Reshaping an antibody against a bacterial ferredoxin

The target was a bacterial ferredoxin, a small iron-sulfur electron carrier. The site was an acidic patch of helices and loops with a few hydrophobic side chains along its edges.

Target sequence: MAKYKVELIKEDCTACETCTEDCPDHFEMGDDGLSHIKDSTNSGGNDVLEVDDIGCIQDAAENCPVNCIHLYEGDVEPQII

Starting antibody Fv: VH: QVQLQQSRAELARPGASVKMSCKASGYILTGYAIQWVKQRPGQALEWIGYIRIGDGSTKNNQKFKDKATLTADKSSSTAYMQLSSLTSDDSAVYYCARKRQTHAYWGQGTTLTVSS VL: DIVLTQSPAILSVTPGDSVSLSCRASQSSLLQYHWYQQRSHESPRLLITYLSQLASGIPSRFSGNGSGTDFTLNINSVETEDFGMYFCQQRLDGIYTFGGGTKLEIK

Computed backbone of the complex, before any changes:
């Protein structure tokens, strides 16, 4: 069971590229011109990734101008970012 | 109730080095970045760089690349800044800060006085 | 190098006046424009972030706007606690830069 879940809310995303600057290990600009989580699955139109090591993801989430990157501890815990 | 507590004021001689600290409390996650900012008396804020606590990665203002070294201790949620080869131009208040979207947290500042 | 130019350097006003402070960046950035206030002998505090978003705990008499490389902080009906220094900040390519500041002082 992964320690953290990351969700990118695609409909809220802008093309500002802040997340790819802060966390290129996990974020890239997709063909649609929006941010995308690498190696993610689609869930309801959002990118979802489960990880054991938060790494740079928290920094990307906290620097997001539109708060489109959400971070959860565990698989069903309340949103922590 | 995020708090950033900075180390006490420093007095140093030219040519020496000092290491100051910024301890974060009120968070359980360590993947955030701590910004460092310099302000000489009566002057503007100057961005020095940041360090991400969780992995130690840094981004530095090129002006300070040979002056400031940023490190961190993940287990204590403490960021450090070492200033080397001190001159009187290094006399300033140094702040640590953290921004989370619409929230920002600033330490109280550490005053460094470099005098011969 | 990125330069942020703030104007005016000093703005003298009477409480109750409405004012605008300007910041011009040498290069544009998407939404990465921020405003900080610093009262005498205090740490800076965030007023406006991401161009126009009000920071937590900041009264609504503060607002921000702008486009391209020109950005403005507005203060409606200045109060006595608003006197002090104001700094704009930009992030571009992971680098943060502050402007030189505007001093808001009582006339």
């Amino acid at each position: 069971m992964a320690k953290y879940k990351v969700e990118l809310i695609k409909e809220d995303c802008t093309a500002c590229e802040t997340c790819t600057e802060d966390c290129p290990d996990h974020f890239e600009m997709g063909d649609d011109g929006l941010s995308h989580i690498k190696d993610s699955t689609n869930s309801g139109g959002n990118d979802v990734l489960e990880v054991d090591d938060i790494g740079c993801i928290q920094d990307a989430a906290e620097n997001c101008p539109v708060n489109c990157i959400h971070l959860y501890e565990g698989d069903v815990e309340p949103q922590i970012i | 109730q995020v708090q950033l507590q900075q180390s006490r004021a420093e007095l140093a001689r030219p040519g020496a080095s000092v290491k100051m600290s910024c301890k974060a409390s009120g968070y359980i996650l360590t993947g955030y970045a701590i910004q460092w900012v310099k302000q000489r008396p009566g002057q503007a804020l100057e961005w020095i760089g940041y360090i991400r606590i969780g992995d130690g990665s840094t981004k530095n203002n090129q002006k300070f690349k040979d002056k400031a070294t940023l490190t961190a201790d993940k287990s204590s949620s403490t960021a450090y800044m070492q200033l080397s080869s001190l001159t009187s131009d290094d006399s300033a208040v140094y702040y640590c800060a953290r921004k989370r979207q619409t929230h920002a947290y600033w330490g109280q500042g550490t005053t460094l006085t470099v005098s011969s | 190098d990125i330069v942020l130019t703030q104007s005016p350097a000093i703005l003298s006003v009477t409480p109750g006046d409405s004012v605008s402070l300007s910041c011009r960046a040498s290069q544009s950035s998407l939404l990465q424009y921020h405003w900080y206030q610093q009262r005498s002998h205090e740490s800076p505090r965030l007023l406006i972030t991401y161009l126009s978003q009000l920071a937590s705990g900041i009264p609504s008499r503060f607002s921000g706007n702008g486009s391209g490389t020109d950005f403005t902080l507005n203060i409606n009906s200045v109060e006595t606690e608003d006197f002090g220094m104001y700094f704009c900040q930009q992030r571009l390519d992971g680098i943060y830069t502050f402007g030189g500041g505007t001093k808001l002082e009582i006339k």

All structures and binding effects here were computed, and none was measured. Numbering runs sequentially along each chain. Antibody residues are marked heavy-chain or light-chain, and unmarked residues are the target's.

The first candidate combined heavy-chain Q101G and H103F in CDR-H3. The glutamine had hydrogen-bonded to Asn67 and, backbone to backbone, to Glu62, while the histidine had no lasting contact. In a word, predicted binding was worse, and by a lot. No reliable pose emerged. Glycine may have loosened the loop, though either swap could have been responsible.

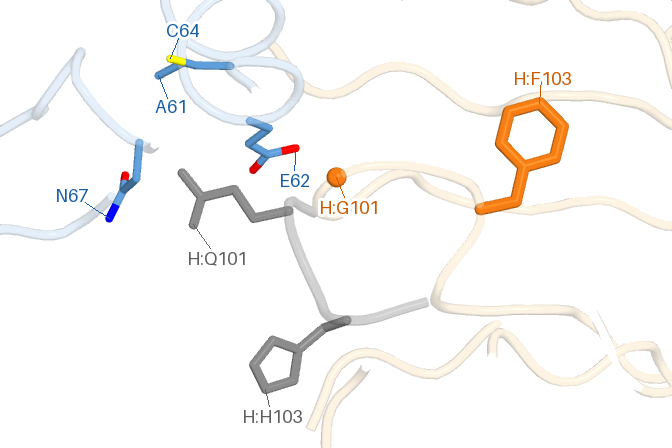
Heavy-chain Q101G and H103F overlaid on the earlier pose near Glu62 and Asn67, with old side chains gray, new ones orange and target residues blue. Dashes in these pictures mark polar contacts in a single prediction; only those that persist from model to model count as bonds in the text.

Next came heavy-chain I28H and R52M with light-chain L31W. The isoleucine had no regular partner, the arginine bonded to Asp59 and the Asp22 backbone, and the leucine rested against Pro65. This variant was a drop, predicted to bind far worse. Its placement was uncertain, but methionine cannot form the arginine's salt bridge, which was a plausible cost.

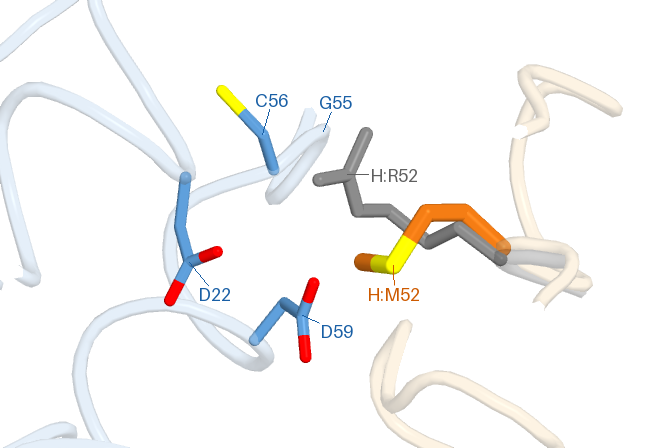
Heavy-chain R52M overlaid on the earlier pose beside Asp22, Cys56 and Asp59.

Heavy-chain Y27D replaced a CDR-H1 tyrosine that only grazed Gln58 and Glu62. Relative to the working design, it seemed to favor complex formation in the model, and it was carried forward. The aspartate hydrogen-bonded to Gln58, heavy-chain Tyr32 settled against that same residue, and light-chain Leu30 reached Thr14. These gains apparently outweighed putting a negative charge near Glu62.

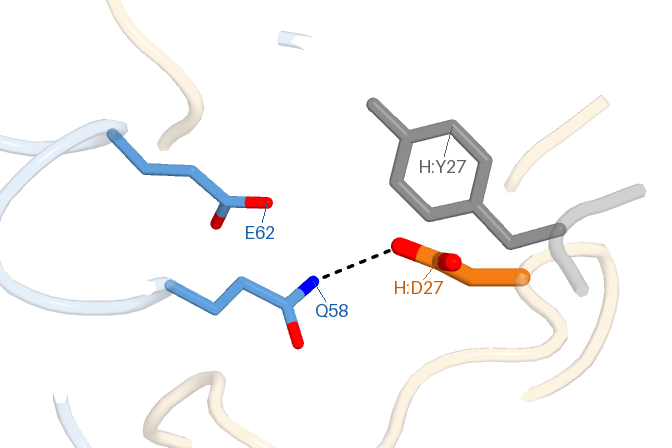
Heavy-chain Y27D with Gln58 and Glu62.

Heavy-chain R98N changed a CDR-H3 arginine that formed a salt bridge with Glu62. The short verdict was much worse predicted binding. No trustworthy pose remained. Since this swap came alone, it pointed to a need for the arginine, probably for its charge and reach.

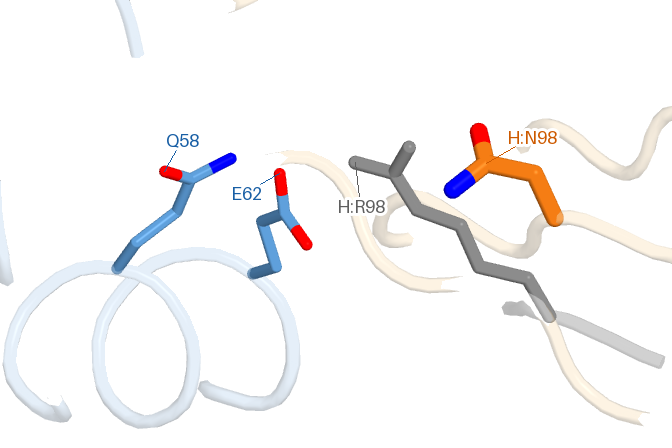
Heavy-chain R98N with Gln58 and Glu62.

Heavy-chain G54V and Q101R altered a glycine with no stable contact and the glutamine lying against Glu62 and Asn67. This one was a keeper, predicted to bind better, and both swaps entered the working design. The valine met Gly55. The arginine kept the backbone bond to Glu62 and traded the hydrogen bond to Asn67 for one to the Cys64 backbone, while heavy-chain Tyr32 eased off Gln58. Extra packing and positive charge could each have helped.

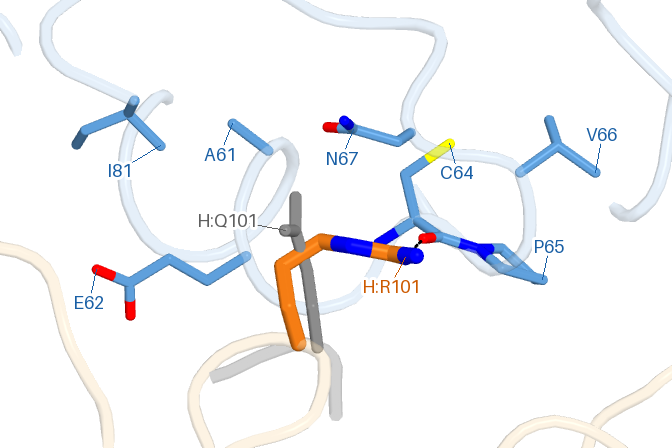
Heavy-chain Q101R with Glu62, Cys64 and Asn67.

Heavy-chain A33R was then tried with light-chain Y50S and R91T. The alanine brushed Asp59, the tyrosine covered Pro65 and bonded to the Glu62 and Asn63 backbones, and the arginine paired with Glu21 and Asp22. Together they strongly disfavored the modelled complex. The new arginine bridged Asp22 and Asp59 and the serine bonded to the Pro65 backbone, but the threonine lost touch and heavy-chain Arg101 rearranged. The new salt bridges evidently could not repay the losses.

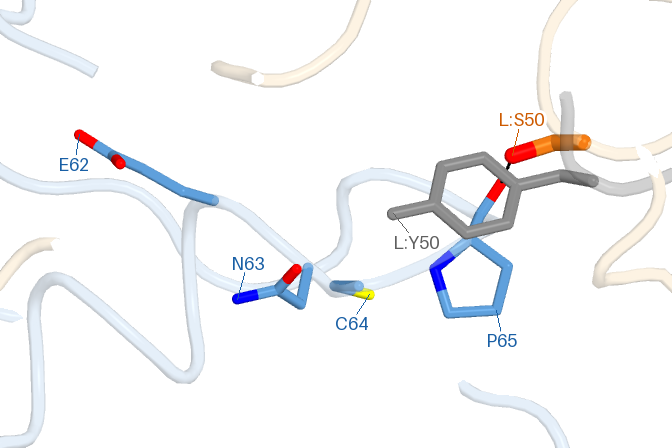
Light-chain Y50S with Glu62, Asn63 and Pro65.

Another candidate joined heavy-chain L29W and G31Q to light-chain R91S. The leucine sat against Ile54 and Gln58, the glycine's backbone bonded to Gln58 and Asp59, and the arginine held Glu21 and Asp22. Put simply, predicted binding was far worse. With no dependable pose, crowding in CDR-H1 and the missing charge were only guesses at the cause.

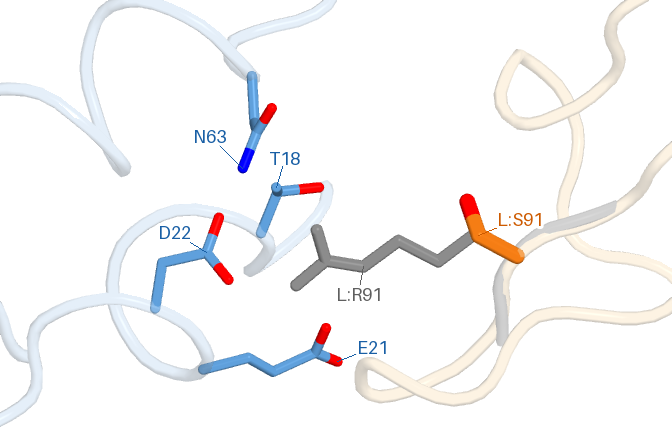
Light-chain R91S overlaid on the earlier pose beside Glu21 and Asp22.

Heavy-chain Y32D and light-chain R91K changed a tyrosine skimming Gln58, Asp59 and Glu62, and the arginine between Glu21 and Asp22. The pair was discarded, with much weaker predicted binding. The model could not settle on a complex. An aspartate so near two acids may have been repelled, and lysine may have been an imperfect substitute.

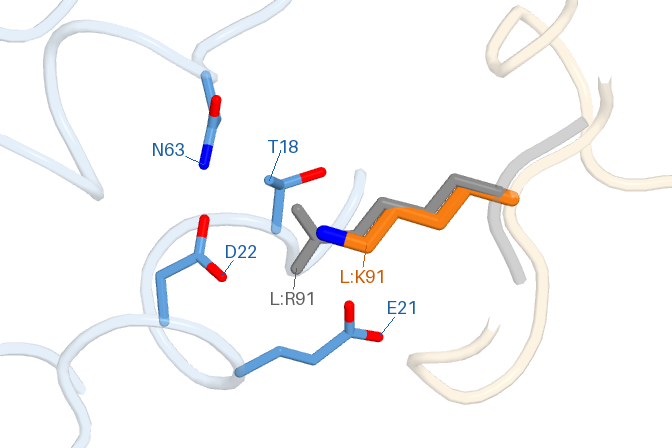
Light-chain R91K overlaid on the earlier pose beside Glu21 and Asp22.

Heavy-chain G31R and light-chain Q32Y replaced the glycine bonded to Gln58 and Asp59 and a glutamine bonded to Thr18. Against the working design, they seemed to hinder the computed complex severely. No convincing pose was found. Both added bulk where the fit may already have been close.

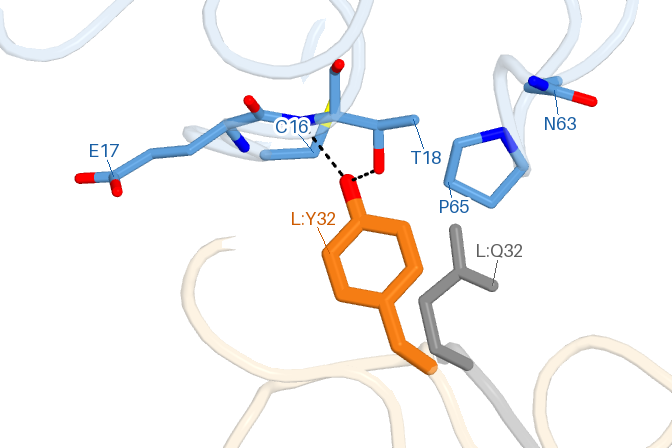
Light-chain Q32Y with Cys16, Thr18 and Asn63.

Heavy-chain G31R returned with light-chain Q53I, at a glutamine that bonded to the Pro65 backbone. The prediction came down to much worse binding, and the pose shifted. The arginine kept the backbone bond to Gln58 and reached Ile80 but lost Asp59. The isoleucine, unable to hydrogen-bond through its side chain, lost contact. Heavy-chain Asp27 and Leu29 both left Gln58, suggesting that CDR-H1 had been displaced.

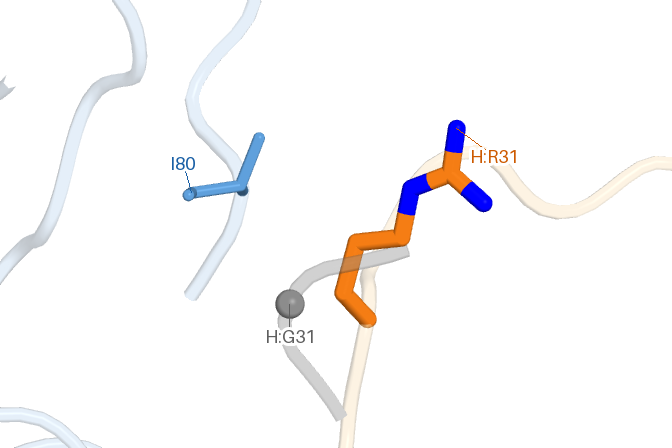
Heavy-chain G31R near Ile80, with the old binder overlaid on the new pose.

Light-chain L30G removed a side chain lying against Thr14 and Cys16. It brought no real gain or loss in predicted binding and was not retained. The glycine made no lasting contact, so that packing was probably dispensable.

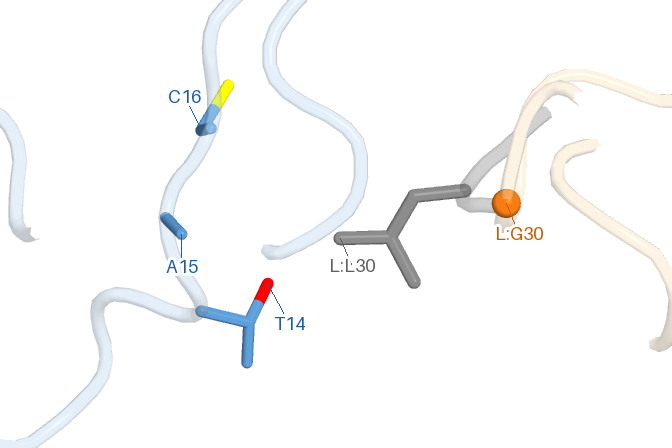
Light-chain L30G with Thr14, Ala15 and Cys16.

Heavy-chain D27Y, V54S and R101I changed the residues touching Gln58, Gly55 and the Glu62 to Asn67 stretch, respectively. Complex formation looked heavily disfavored in the prediction. The tyrosine made no firm contact, the serine hardly reached Gly55, and the isoleucine held Glu62 but lost Cys64 and Asn67. The reversion to tyrosine fitted the earlier single swap, though all three could have contributed.

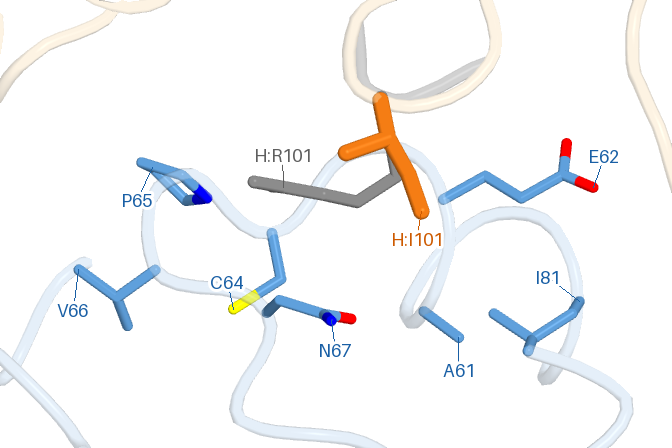
Heavy-chain R101I with Glu62, Cys64 and Asn67.

Heavy-chain H103D changed a histidine that stayed clear of the target. In a word, the predicted effect was neutral, and the histidine stayed. The aspartate found no partner either, presumably lying too far away for its charge to matter.

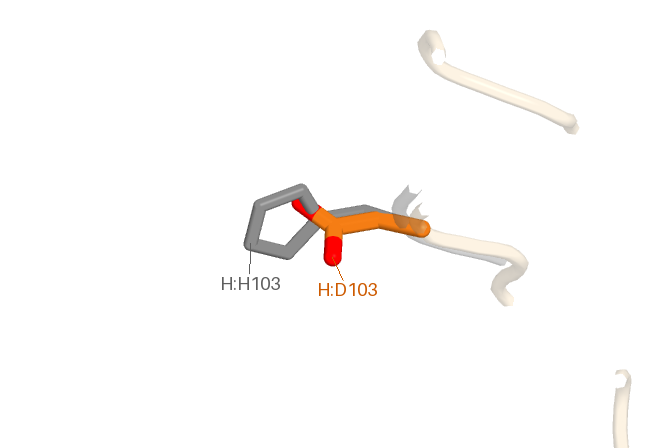
Heavy-chain H103D, with no target residue near enough to draw.

Heavy-chain G31P and light-chain G94A replaced two glycines whose backbones bonded to the target, the first to Gln58 and Asp59 and the second to Glu21. This was a drop, expected to bind far worse. The alanine preserved its bond. The proline leaned on Ile54 and Gln58 but lost both hydrogen bonds, and heavy-chain Asp27 lost its own to Gln58. Proline, with no backbone NH, was the likelier culprit.

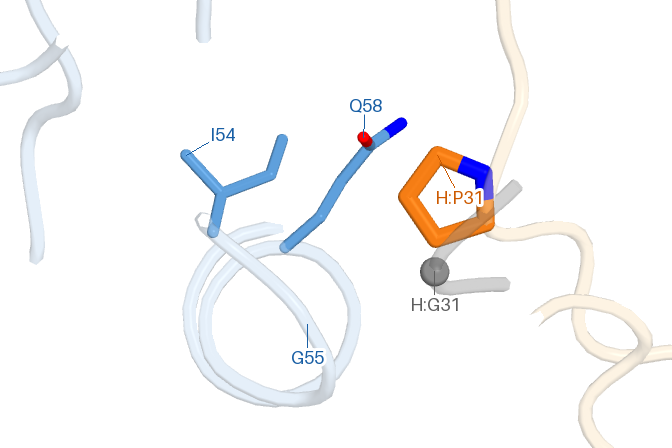
Heavy-chain G31P with Ile54, Gly55 and Gln58.

Light-chain Y50F, D93N and G94K came together. The tyrosine lay on Pro65 and bonded to the Glu62 and Asn63 backbones, the aspartate sat near the like-charged Glu21, and the glycine's backbone bonded to Glu21. The trio seemed to favor the modelled complex and joined the working design. Phenylalanine gave up the hydrogen bonds but spread over Asn63, Cys64 and Pro65. Asparagine only brushed Glu21, lysine lay against it without the backbone bond, and light-chain Gln32 gained a bond to the Asn63 backbone. Relief of repulsion was a reasonable explanation, though no swap was isolated.

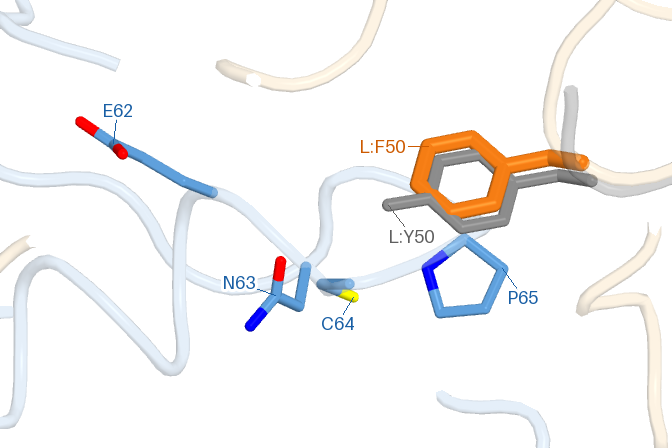
Light-chain Y50F with Asn63, Cys64 and Pro65.

Heavy-chain L29D and light-chain R91K altered the leucine now against Tyr4 and Gln58 and the arginine bridging Glu21 and Asp22. The verdict on predicted binding was far worse. The aspartate only grazed Ile80, the lysine touched Asn63 but bridged Asp22 alone, and heavy-chain Gly31 and Arg52 each lost a hydrogen bond. Both lost packing and lysine's narrower bonding capacity probably counted.

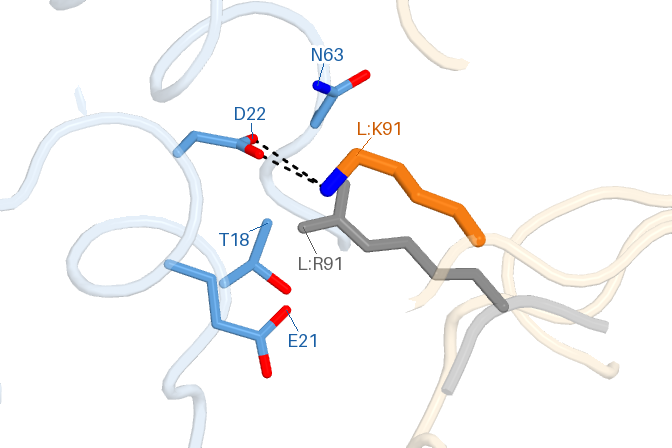
Light-chain R91K with Glu21, Asp22 and Asn63.

Heavy-chain L29A and light-chain K94F changed that same leucine and the lysine against Glu21. The variant was set aside, predicted to bind much worse. Phenylalanine stayed on Glu21 and regained the backbone bond, but alanine lost contact and heavy-chain Gly31 lost both its bonds. The leucine may have been bracing CDR-H1, although a positive charge also disappeared.

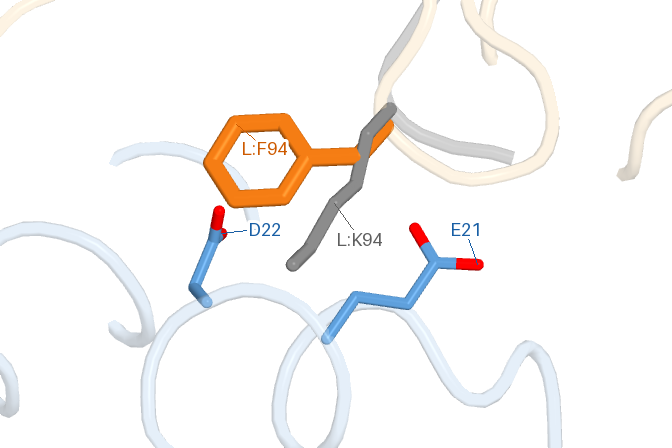
Light-chain K94F with Glu21 and Asp22.

Heavy-chain Y32V and A33L replaced two residues that lightly touched the target around Asp59. They appeared to weigh heavily against the predicted complex. Both new side chains remained marginal, but heavy-chain Gly31 lost its bond to Asp59 and heavy-chain Arg52 its bond to the Asp22 backbone. The original pair perhaps helped position their neighbors.

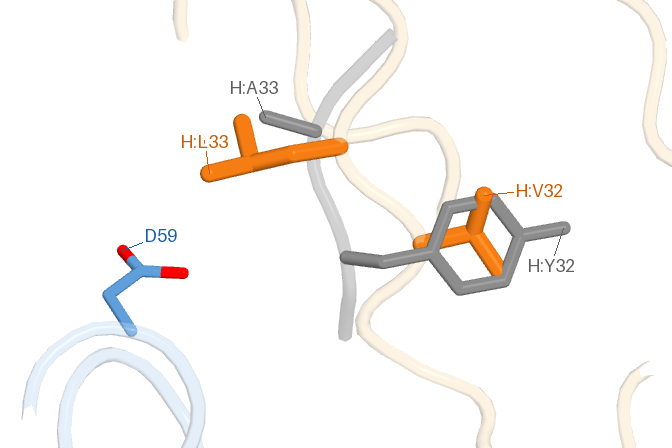
Heavy-chain Y32V and A33L near Asp59, with the old binder overlaid on the new pose.

The best design carried heavy-chain Y27D, G54V and Q101R with light-chain Y50F, D93N and G94K. It was predicted to bind far better than the start, with a confidently modelled interface.

Final sequence: VH: QVQLQQSRAELARPGASVKMSCKASGDILTGYAIQWVKQRPGQALEWIGYIRIVDGSTKNNQKFKDKATLTADKSSSTAYMQLSSLTSDDSAVYYCARKRRTHAYWGQGTTLTVSS VL: DIVLTQSPAILSVTPGDSVSLSCRASQSSLLQYHWYQQRSHESPRLLITFLSQLASGIPSRFSGNGSGTDFTLNINSVETEDFGMYFCQQRLNKIYTFGGGTKLEIK

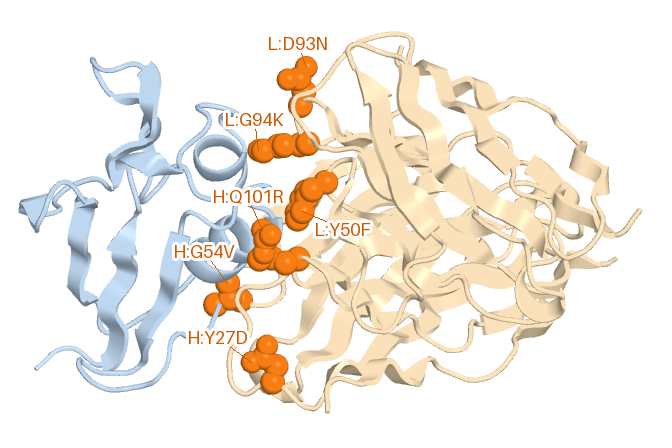
The final complex, with the target pale blue, the binder pale orange and the changed side chains as orange spheres.

The predictions favored arginines facing the target's acids: heavy-chain Arg98 at Glu62, heavy-chain Arg52 at Asp59, and light-chain Arg91 across Glu21 and Asp22, with heavy-chain Arg101 along Glu62 to Asn67. Only the first was tested alone. Around Gln58 they favored a hydrogen-bond acceptor at heavy-chain 27, leucine at 29 and glycine at 31. The best design also put a small hydrophobe against Gly55, an aromatic ring over Pro65, glutamines at Thr18 and the Pro65 backbone, and neutral or positive side chains near Glu21.

Light-chain 30 and heavy-chain 103 tolerated change. What the predictions argued against, mostly through combined swaps, was removing those arginines, substituting lysine at light-chain 91, or disturbing heavy-chain 29 and 31 to 33, even where the new side chain made contacts of its own.